The target is the bacterial 30S ribosomal protein S6.

Target sequence: MSIRVVVSDALNRRVPMFDTKRYAEFERAVADVVKGRAKYRLVHTSARSKRRYYSVRQGLYTLYYSVAADDPANTVFEEFLSDEEEDLIMDVFAEGHD

Starting nanobody, numbered sequentially along the chain: EVQVVESGGGLVQPGGSLRLSCAASGFTFDFSNFLVGWYRQAPGNQHERVAIIRTSGSTKYPDSVKGRFTISRDNAKNTGYLQMNSLKSEDTAVYYCATLDPFVGLLRTAYWGQGTQVTVSS

The predicted pose of the binder on its target:
Amino acid sequence: MSIRVVVSDALNRRVPMFDTKRYAEFERAVADVVKGRAKYRLVHTSARSKRRYYSVRQGLYTLYYSVAADDPANTVFEEFLSDEEEDLIMDVFAEGHD
Amino acid sequence: EVQVVESGGGLVQPGGSLRLSCAASGFTFDFSNFLVGWYRQAPGNQHERVAIIRTSGSTKYPDSVKGRFTISRDNAKNTGYLQMNSLKSEDTAVYYCATLDPFVGLLRTAYWGQGTQVTVSS
């Protein structure tokens, strides 16, 4: 079985900016998903499309990907974020609290 | 609609302890998939993050509270906690709990409560 690998527009714009170590972690995480070896968590199911969203921990990073409800070969890699980047996202919302 | 309610604040002497709670409800996601953070704001200051616990269970603290504050969560009760020990007058602030959706894509939503006042005074 083959998986059609698609990278979201947002992630595709960021991948060229990864340093060598971050890119290696990204490739490793993607390969584990493609080969069915990933230790994933289901983090969300879209109510509208029934698309399922997963996360995989890779070192200090988290890979987010999604899979169509009725086509497991339809996989989109959505984000690859460090803990620090996720912390910053939370802080941005905190600044907007007031 | 998601709601977040903080509790457990109060007046305490320097060196004392308090435990804050962050009760969350109305989620369309499992609470275990949310990031949980505690922030504080004293009058005239910007918000300062004092603790975060991630879905992995990893935590982070700024130097100002490290070793004194401990964040934890009980996912079965949809509740986050902040244990505050060895309190100092500079810890006086309104404390807010924030939760952040783990959902990726263009829209991530954070949810906040009204805050709980912590006052450390002789």
């Amino acid at each position: 079985m083959s998986i059609r690998v698609v990278v979201s527009d947002a992630l595709n714009r960021r991948v060229p900016m990864f340093d060598t170590k971050r890119y290696a972690e990204f490739e490793r995480a993607v390969a584990d998903v493609v080969k069915g070896r990933a230790k994933y968590r289901l983090v969300h199911t879209s109510a509208r499309s029934k698309r399922r969203y997963y996360s995989v921990r890779q070192g200090l990073y988290t890979l987010y990907y999604s899979v169509a409800a009725d086509d497991p070969a339809n996989t989109v890699f959505e984000e690859f974020l460090s803990d620090e980047e996720e912390d910053l996202i939370m802080d941005v919302f905190a600044e907007g609290h007031d | 609609e998601v709601q977040v309610v903080e509790s457990g604040g109060g007046l305490v002497q320097p060196g004392g302890s308090l435990r804050l709670s962050c009760a969350a409800s109305g989620f369309t996601f499992d609470f275990s998939n949310f990031l949980v953070g505690w922030y504080r704001q004293a009058p005239g200051n910007q918000h300062e993050r004092v603790a975060i616990i991630r879905t992995s269970g990893s935590t982070k603290y700024p130097d100002s509270v490290k070793g004194r504050f401990t964040i934890s969560r009980d996912n079965a009760k949809n509740t986050g906690y902040l244990q505050m020990n060895s309190l100092k007058s500079e810890d006086t602030a309104v404390y807010y709990c924030a939760t952040l959706d783990p959902f990726v894509g263009l829209l991530r939503t954070a949810y906040w409560g009204q805050g709980t006042q912590v006052t450390v005074s002789s």

Every structure and binding change here is computed by a model rather than measured.

## Trial 1: Leu100Trp and Val104Leu

Are Leu100Trp and Val104Leu, both in the binder's CDR3 loop, tolerated without loss of affinity?

Result: No, predicted affinity falls sharply.

Leu100 originally sits against the target's helical residues Ile89, Met90 and Phe93, while Val104 meets target Tyr53, Tyr64 and Glu79. The variant cannot be placed reliably on the target. Tryptophan may be too bulky for the helix surface, but neither substitution is tested alone. The starting nanobody remains the working design.

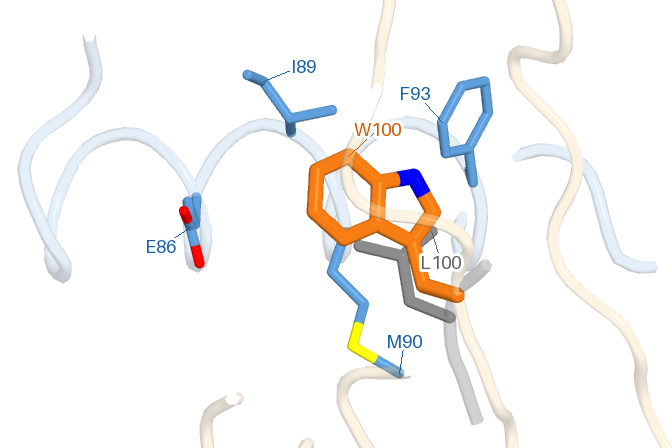
Leu100Trp beside target Glu86, Ile89, Met90 and Phe93, with the old side chain gray, the new one orange and target residues blue. Throughout, dashed lines are the polar contacts of just the one model drawn; the text follows the consensus of the predictions, so the two can differ.

## Trial 2: Leu100Gly

What happens to affinity when Leu100Gly is introduced into the binder?

Result: Predicted affinity falls.

Glycine has no side chain, so leucine's packing against target Ile89, Met90 and Phe93 shrinks to a graze of Met90. Target Glu86 also gains a contact with binder Pro102 and loses its salt bridge to binder Arg108. Leaving a hydrophobic patch uncovered is the likely cost, and Leu100 stays.

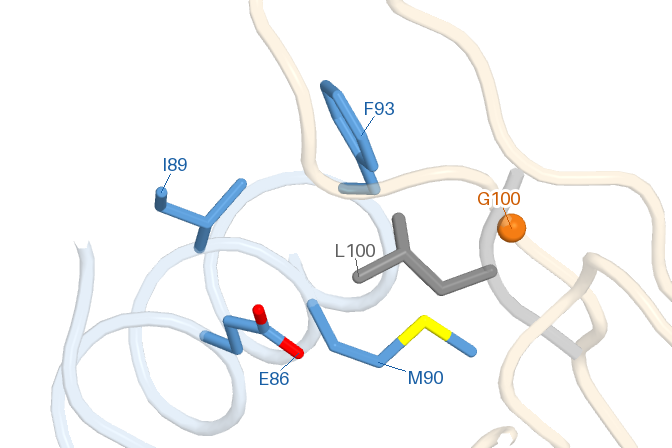
Leu100Gly with target Glu86, Ile89, Met90 and Phe93.

## Trial 3: Thr109Pro

Suppose Thr109Pro goes into CDR3. What happens to binding?

Result: Modelled binding decreases greatly.

Thr109 has no consistent contact with the target, and the proline variant yields no trustworthy complex, so contacts cannot explain the drop. Proline restricts the backbone, with effects that may depend on the surrounding sequence. The working design is unchanged.

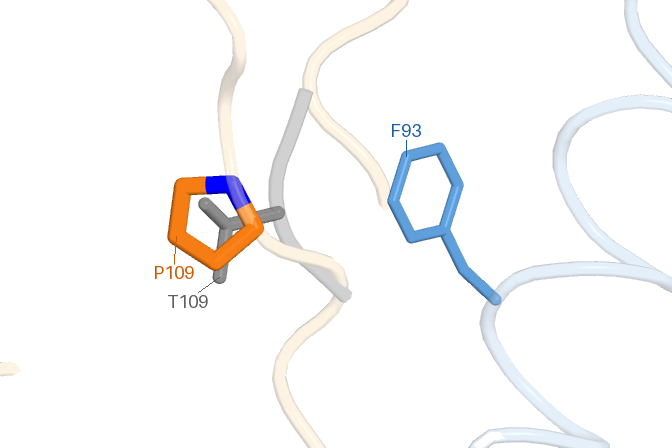
Thr109Pro near target Phe93.

## Trial 4: Asp101Leu

Is the Asp101Leu variant a weaker or stronger partner for the target?

Result: Stronger, according to the prediction.

Asp101 in CDR3 has no regular partner, whereas leucine rests against Val43 on a target strand. Replacing a charge with a hydrocarbon plausibly helps bury that valine. Binder Ala98 and Pro102 also pick up target Met90 and Glu86, respectively, while binder Tyr96 leaves target His97 and binder Arg108 loses its salt bridge to Glu86. Asp101Leu joins the working design.

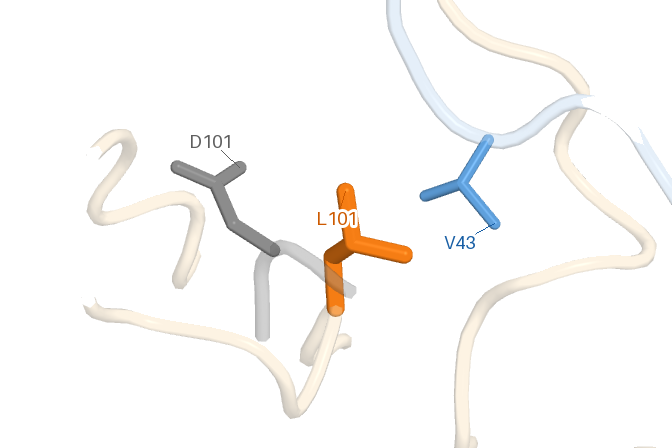
Asp101Leu beside target Val43.

## Trial 5: Phe34Leu and Val104Ile

Is combining Phe34Leu in CDR1 with Val104Ile in CDR3 neutral for binding?

Result: No, it is predicted to be detrimental.

In the current working design neither position touches the target consistently, and the same holds after substitution. Binder Phe29, however, loses its contact with target His44. That suggests an indirect effect on loop shape, which could come from either substitution. Both are discarded.

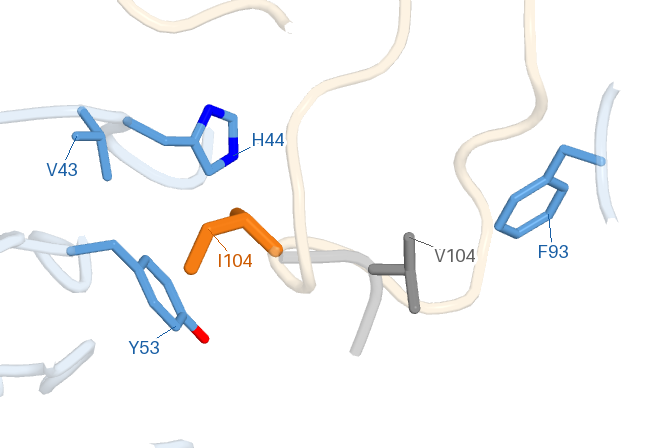
Val104Ile with target Val43, His44, Tyr53 and Phe93.

## Trial 6: Gly57Asp and Thr109Pro

Can the binder take Gly57Asp in CDR2 and Thr109Pro in CDR3 without losing affinity?

Result: Yes, and computed affinity even improves.

Neither position engages the target steadily, before or after. Elsewhere, binder Asn33 and Tyr39 gain hydrogen bonds to the target backbone at Val43 and Asp91, respectively, and binder Arg49 settles against target Asp87. One hydrogen bond from binder Ser32 to target Arg41 disappears.

Both substitutions are carried forward. Thr109Pro was very damaging in trial 3, so its effect seems to depend on context, here Asp57, Leu101 or both.

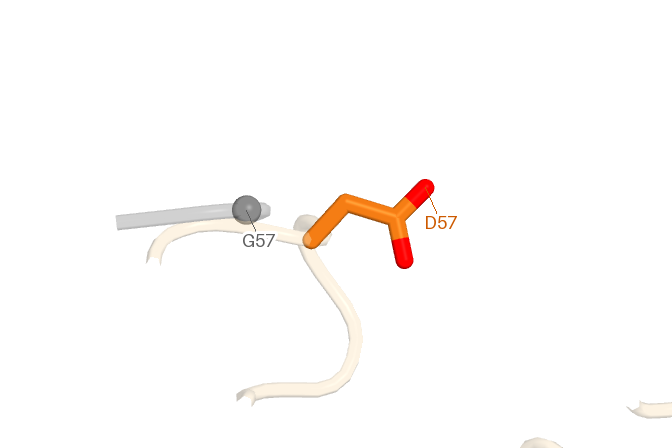
Gly57Asp, with no target residue close enough to draw.

## Trial 7: Arg54Asn

How does affinity respond when Arg54Asn is introduced into CDR2?

Result: Predicted affinity holds about steady.

Arg54 lies against target Asp83 and forms a salt bridge with target Asp87. The shorter, neutral asparagine only brushes target Arg57 and Asp83. The two newly gained backbone hydrogen bonds also go, while binder Val104 reaches target Val43. The salt bridge may be worth little overall, as is common where water competes for charges. With no clear gain, Arg54 stays.

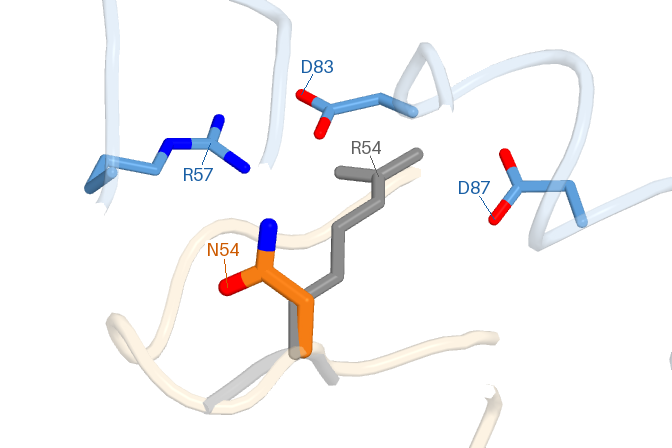
Arg54Asn with target Arg57, Asp83 and Asp87.

## Trial 8: Phe103Leu and Gly105Ala

If CDR3 receives Phe103Leu and Gly105Ala, what happens to binding?

Result: Binding is predicted to increase.

Leu103 keeps phenylalanine's contacts with target Tyr64, Glu78 and Glu79 and adds target Tyr53. Gly105 only skimmed that tyrosine, whereas alanine sits against Glu78. Binder Pro102 and Val104 gain target Leu81 and Glu79, respectively, and binder Arg54 adds a salt bridge to target Asp83.

A smaller hydrophobe and an extra methyl group appear to fit the loop more closely to the target's strands, though their shares are unknown. Both enter the working design.

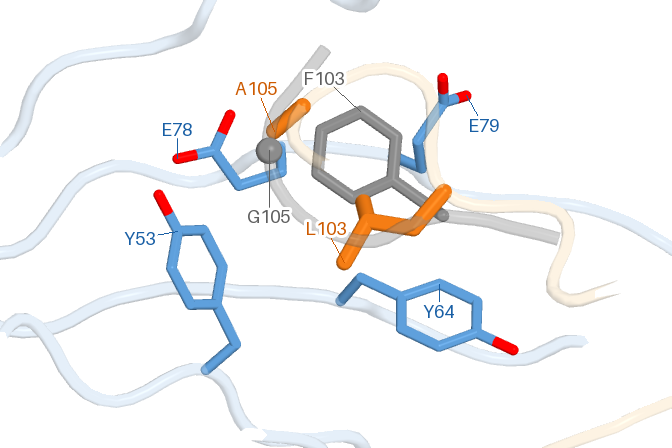
Phe103Leu and Gly105Ala with target Tyr53, Tyr64, Glu78 and Glu79.

## Trial 9: Ile52Pro and Pro102Ser

Do Ile52Pro and Pro102Ser make the nanobody a weaker or stronger partner?

Result: Much weaker, the model suggests.

Ile52 in CDR2 normally contacts target Asp87 and Met90, and Pro102 in CDR3 nestles among target Tyr64, Leu81 and Glu86. No dependable arrangement emerges for the variant. The new proline removes a backbone hydrogen-bond donor, while serine replaces a rigid, nonpolar ring, so either could disrupt the fit. Neither is kept.

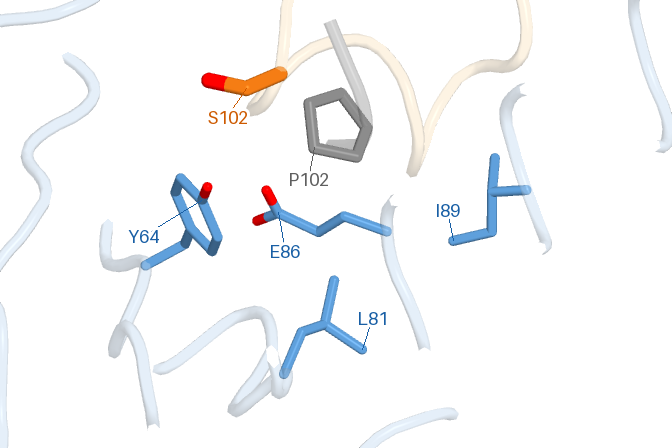
Pro102Ser with target Tyr64, Leu81, Glu86 and Ile89.

## Trial 10: Ala105Leu

Is Ala105Leu a neutral change as far as binding goes?

Result: No, it is strongly detrimental in the prediction.

Alanine's contact with target Glu78 gives way to glancing contacts with target Ala10 and Glu79. The surrounding loop rearranges: binder Leu103 and Val104 find new partners, but binder Pro102, Leu103 and Leu106 lose target Leu81, Glu79 and His44, respectively. Leucine is probably too large for this spot, and Ala105 stays.

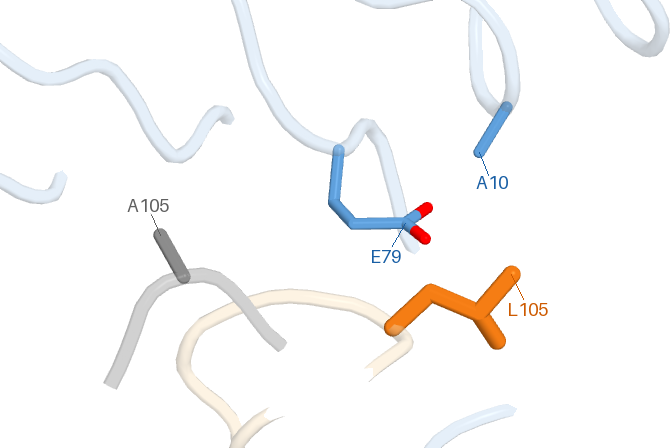
Ala105Leu near target Ala10 and Glu79, with the old binder laid onto the new pose.

## Trial 11: Pro102Lys

Is Pro102Lys tolerated without loss of affinity?

Result: No, a large loss is predicted.

Proline fits against target Tyr64, Leu81 and Glu86, while the lysine variant has no convincing bound position. Lysine could in principle pair with that glutamate, but the site seems to prefer a compact ring that also stiffens CDR3. This reading agrees with trial 9, and Pro102 remains.

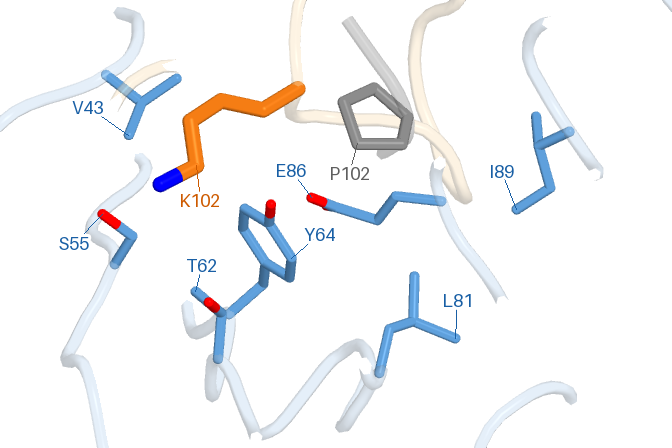
Pro102Lys among target residues including Tyr64, Leu81 and Glu86.

## Trial 12: Phe29Arg and Ala110Leu

What happens to affinity with Phe29Arg in CDR1 and Ala110Leu in CDR3?

Result: Computed affinity falls steeply.

Arg29 keeps the contact with target His44 and adds a hydrogen bond to it. Leu110, like alanine, touches target Phe93. However, binder Ala98 and Trp112 lose Phe93 as binder Arg108 gains it, and binder Leu103 loses target Glu79. The larger leucine may displace its neighbors, although the arginine could also be responsible. The pair is dropped.

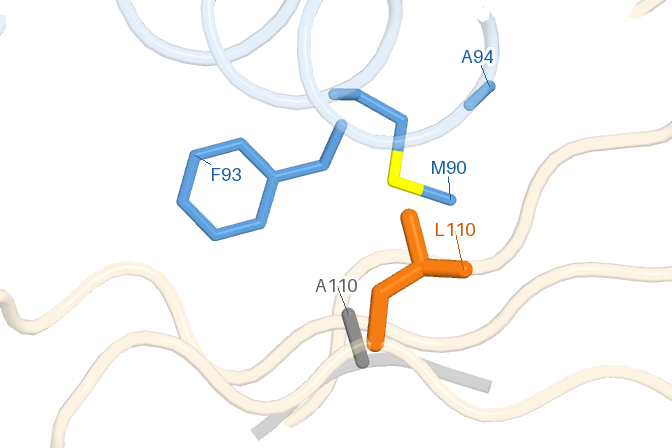
Ala110Leu with target Met90, Phe93 and Ala94.

## Trial 13: Leu100Gly and Ala105Leu

Suppose Leu100Gly and Ala105Leu are made together. What happens to binding?

Result: Predicted binding decreases sharply.

Gly100 gives up target Ile89 and Phe93 and scarcely reaches Met90, while Leu105 trades target Glu78 for Ala10. Binder Val104 now touches Ile89, but binder Tyr39, Ala98 and Leu103 each lose packing. Both substitutions were harmful separately, and adding bulk at one site evidently does not repay removing it at another. Neither is adopted.

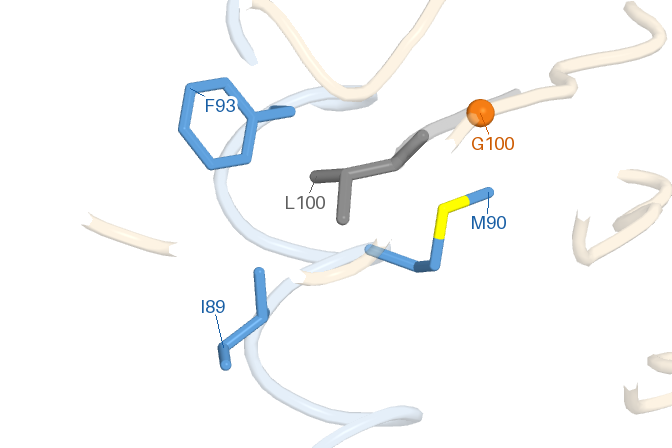
Leu100Gly with target Ile89, Met90 and Phe93.

## Trial 14: Phe29Tyr and Thr55Trp

Is the variant with Phe29Tyr and Thr55Trp a weaker or stronger partner?

Result: Far weaker, by the model's estimate.

Tyr29 preserves the contact with target His44. In CDR2, Thr55's backbone hydrogen bond to target Arg41 is replaced by tryptophan packing against target Arg41, Arg57 and Thr62. Meanwhile, CDR3 loses the same contacts as in trial 10. Accommodating the large ring may unseat that loop, but the tyrosine's role is not isolated. The working design stands.

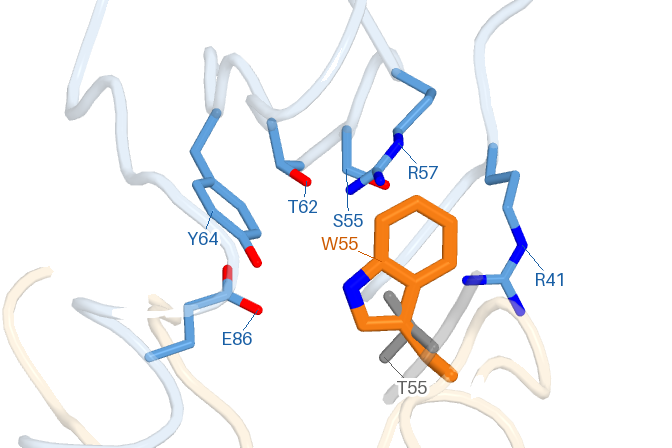
Thr55Trp among target residues including Arg41, Arg57 and Thr62.

## Trial 15: Phe29Ile and Tyr111Arg

Are Phe29Ile and Tyr111Arg together neutral for binding?

Result: No, they are predicted to be very detrimental.

Ile29 retains target His44 and adds Val43. In CDR3, Tyr111 only grazed target Phe93, whereas arginine lies against target His97. Binder Asn33 and Thr55 lose their hydrogen bonds to target Val43 and Arg41, respectively, though Thr55 finds target Glu86. The new contacts may reflect a shifted, poorer fit, and the pair is set aside.

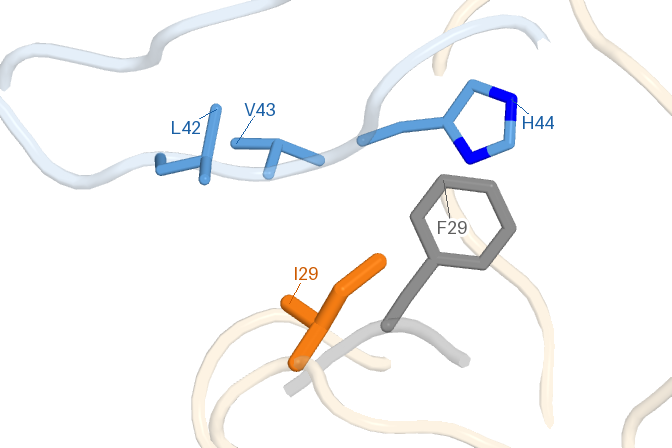
Phe29Ile near target Leu42, Val43 and His44, with the old binder laid onto the new pose.

## Trial 16: Phe29Gln and Val104Tyr

Does affinity survive Phe29Gln together with Val104Tyr?

Result: No, modelled affinity drops a long way.

Gln29 still meets target His44, now with a hydrogen bond, and Tyr104 keeps valine's contact with target Glu79. The losses lie elsewhere: binder Asn33 no longer hydrogen-bonds to target Val43, and binder Ala98 and Pro102 leave target Phe93 and Leu81, respectively. Either glutamine's polarity or tyrosine's bulk could be the cause. Both are rejected.

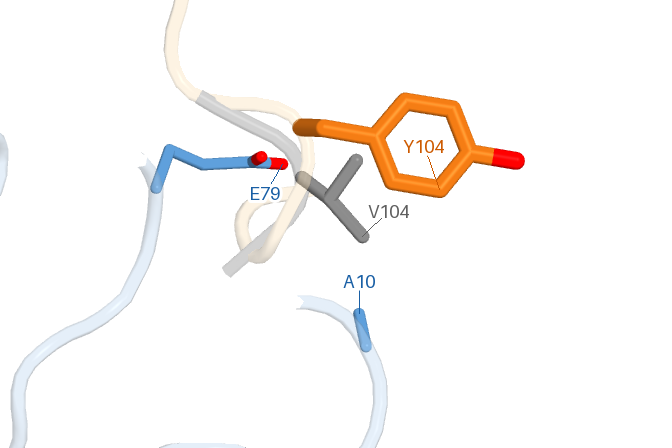
Val104Tyr with target Ala10 and Glu79.

## Trial 17: Phe29Ile and Ser58Ile

What happens to affinity when Phe29Ile is paired with Ser58Ile in CDR2?

Result: Affinity is predicted to stay about level.

Ile29 maintains packing against target His44, while binder position 58 swaps a faint contact with target Asp83 for one with target Arg57. Binder Arg54 and Lys60 gain salt bridges, perhaps offsetting contacts lost by binder Ile52, Thr55 and Leu100. Isoleucine thus looks acceptable at position 29, which points toward Tyr111Arg as the problem in trial 15 without proving it. The working design is retained.

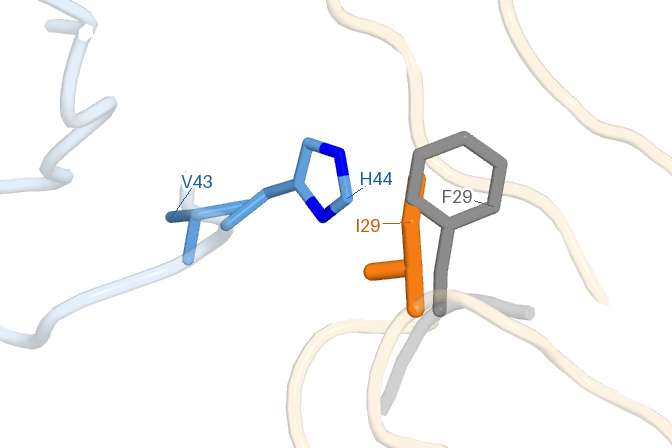
Phe29Ile with target Val43 and His44.

## Trial 18: Ser56Asn and Arg108Ala

If Ser56Asn goes into CDR2 and Arg108Ala into CDR3, what happens to binding?

Result: Binding is expected to decrease greatly.

Ser56 rests against target Arg57, which asparagine hardly touches. Arg108 lies against target Ile89, presumably through its long hydrocarbon stem, whereas alanine merely skims target Phe93. Binder Pro102 and Leu103 also lose target Leu81 and Glu79, respectively. A new salt bridge from binder Lys60 to target Asp87 apparently cannot make up for the lost packing. Neither substitution is kept.

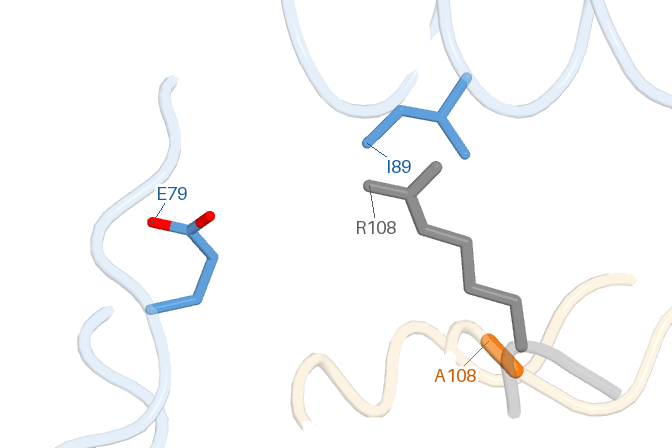
Arg108Ala with target Glu79 and Ile89.

## The final design

The best design is the one from trial 8, carrying Gly57Asp, Asp101Leu, Phe103Leu, Gly105Ala and Thr109Pro. It is predicted to bind far better than the starting nanobody, and its interface is modelled with confidence.

Final sequence: EVQVVESGGGLVQPGGSLRLSCAASGFTFDFSNFLVGWYRQAPGNQHERVAIIRTSDSTKYPDSVKGRFTISRDNAKNTGYLQMNSLKSEDTAVYYCATLLPLVALLRPAYWGQGTQVTVSS

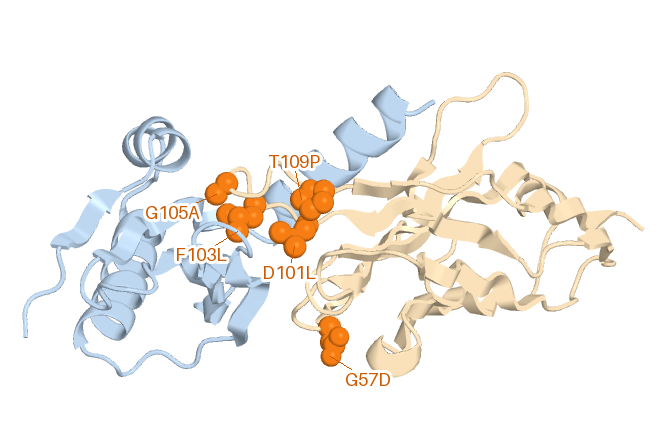
The final complex, with the target pale blue, the binder pale orange and side chains that differ from the start as orange spheres.

## What this target wants

The predictions favor hydrophobic coverage of the target's helix at Ile89, Met90 and Phe93. Binder Leu100 covers this patch, supported by Tyr39, Ile52, Ala98, Arg108, Ala110 and Trp112. Nearby, binder Arg49 and Arg54 pair with the target's acidic cluster of Asp83, Asp87 and Asp91, although Arg54 can become asparagine at little predicted cost.

Against the target's strands, the favored binder side chains are nonpolar and modest in size: Leu101 on target Val43, a rigid Pro102 by target Tyr64 and Leu81, Leu103 by target Tyr53 and Tyr64, and a small Ala105 at target Glu78. Binder position 29 covers target His44 with phenylalanine or, apparently, isoleucine.

The predictions argue against stripping the side chain from binder position 100, replacing Pro102 or enlarging Ala105 to leucine. Extra bulk at binder positions 55, 100, 104 and 110 is also suspect, though it was tested only in paired substitutions. Overall, they favor changes that preserve the fit of the whole CDR3 loop, since a new local contact often comes with losses elsewhere.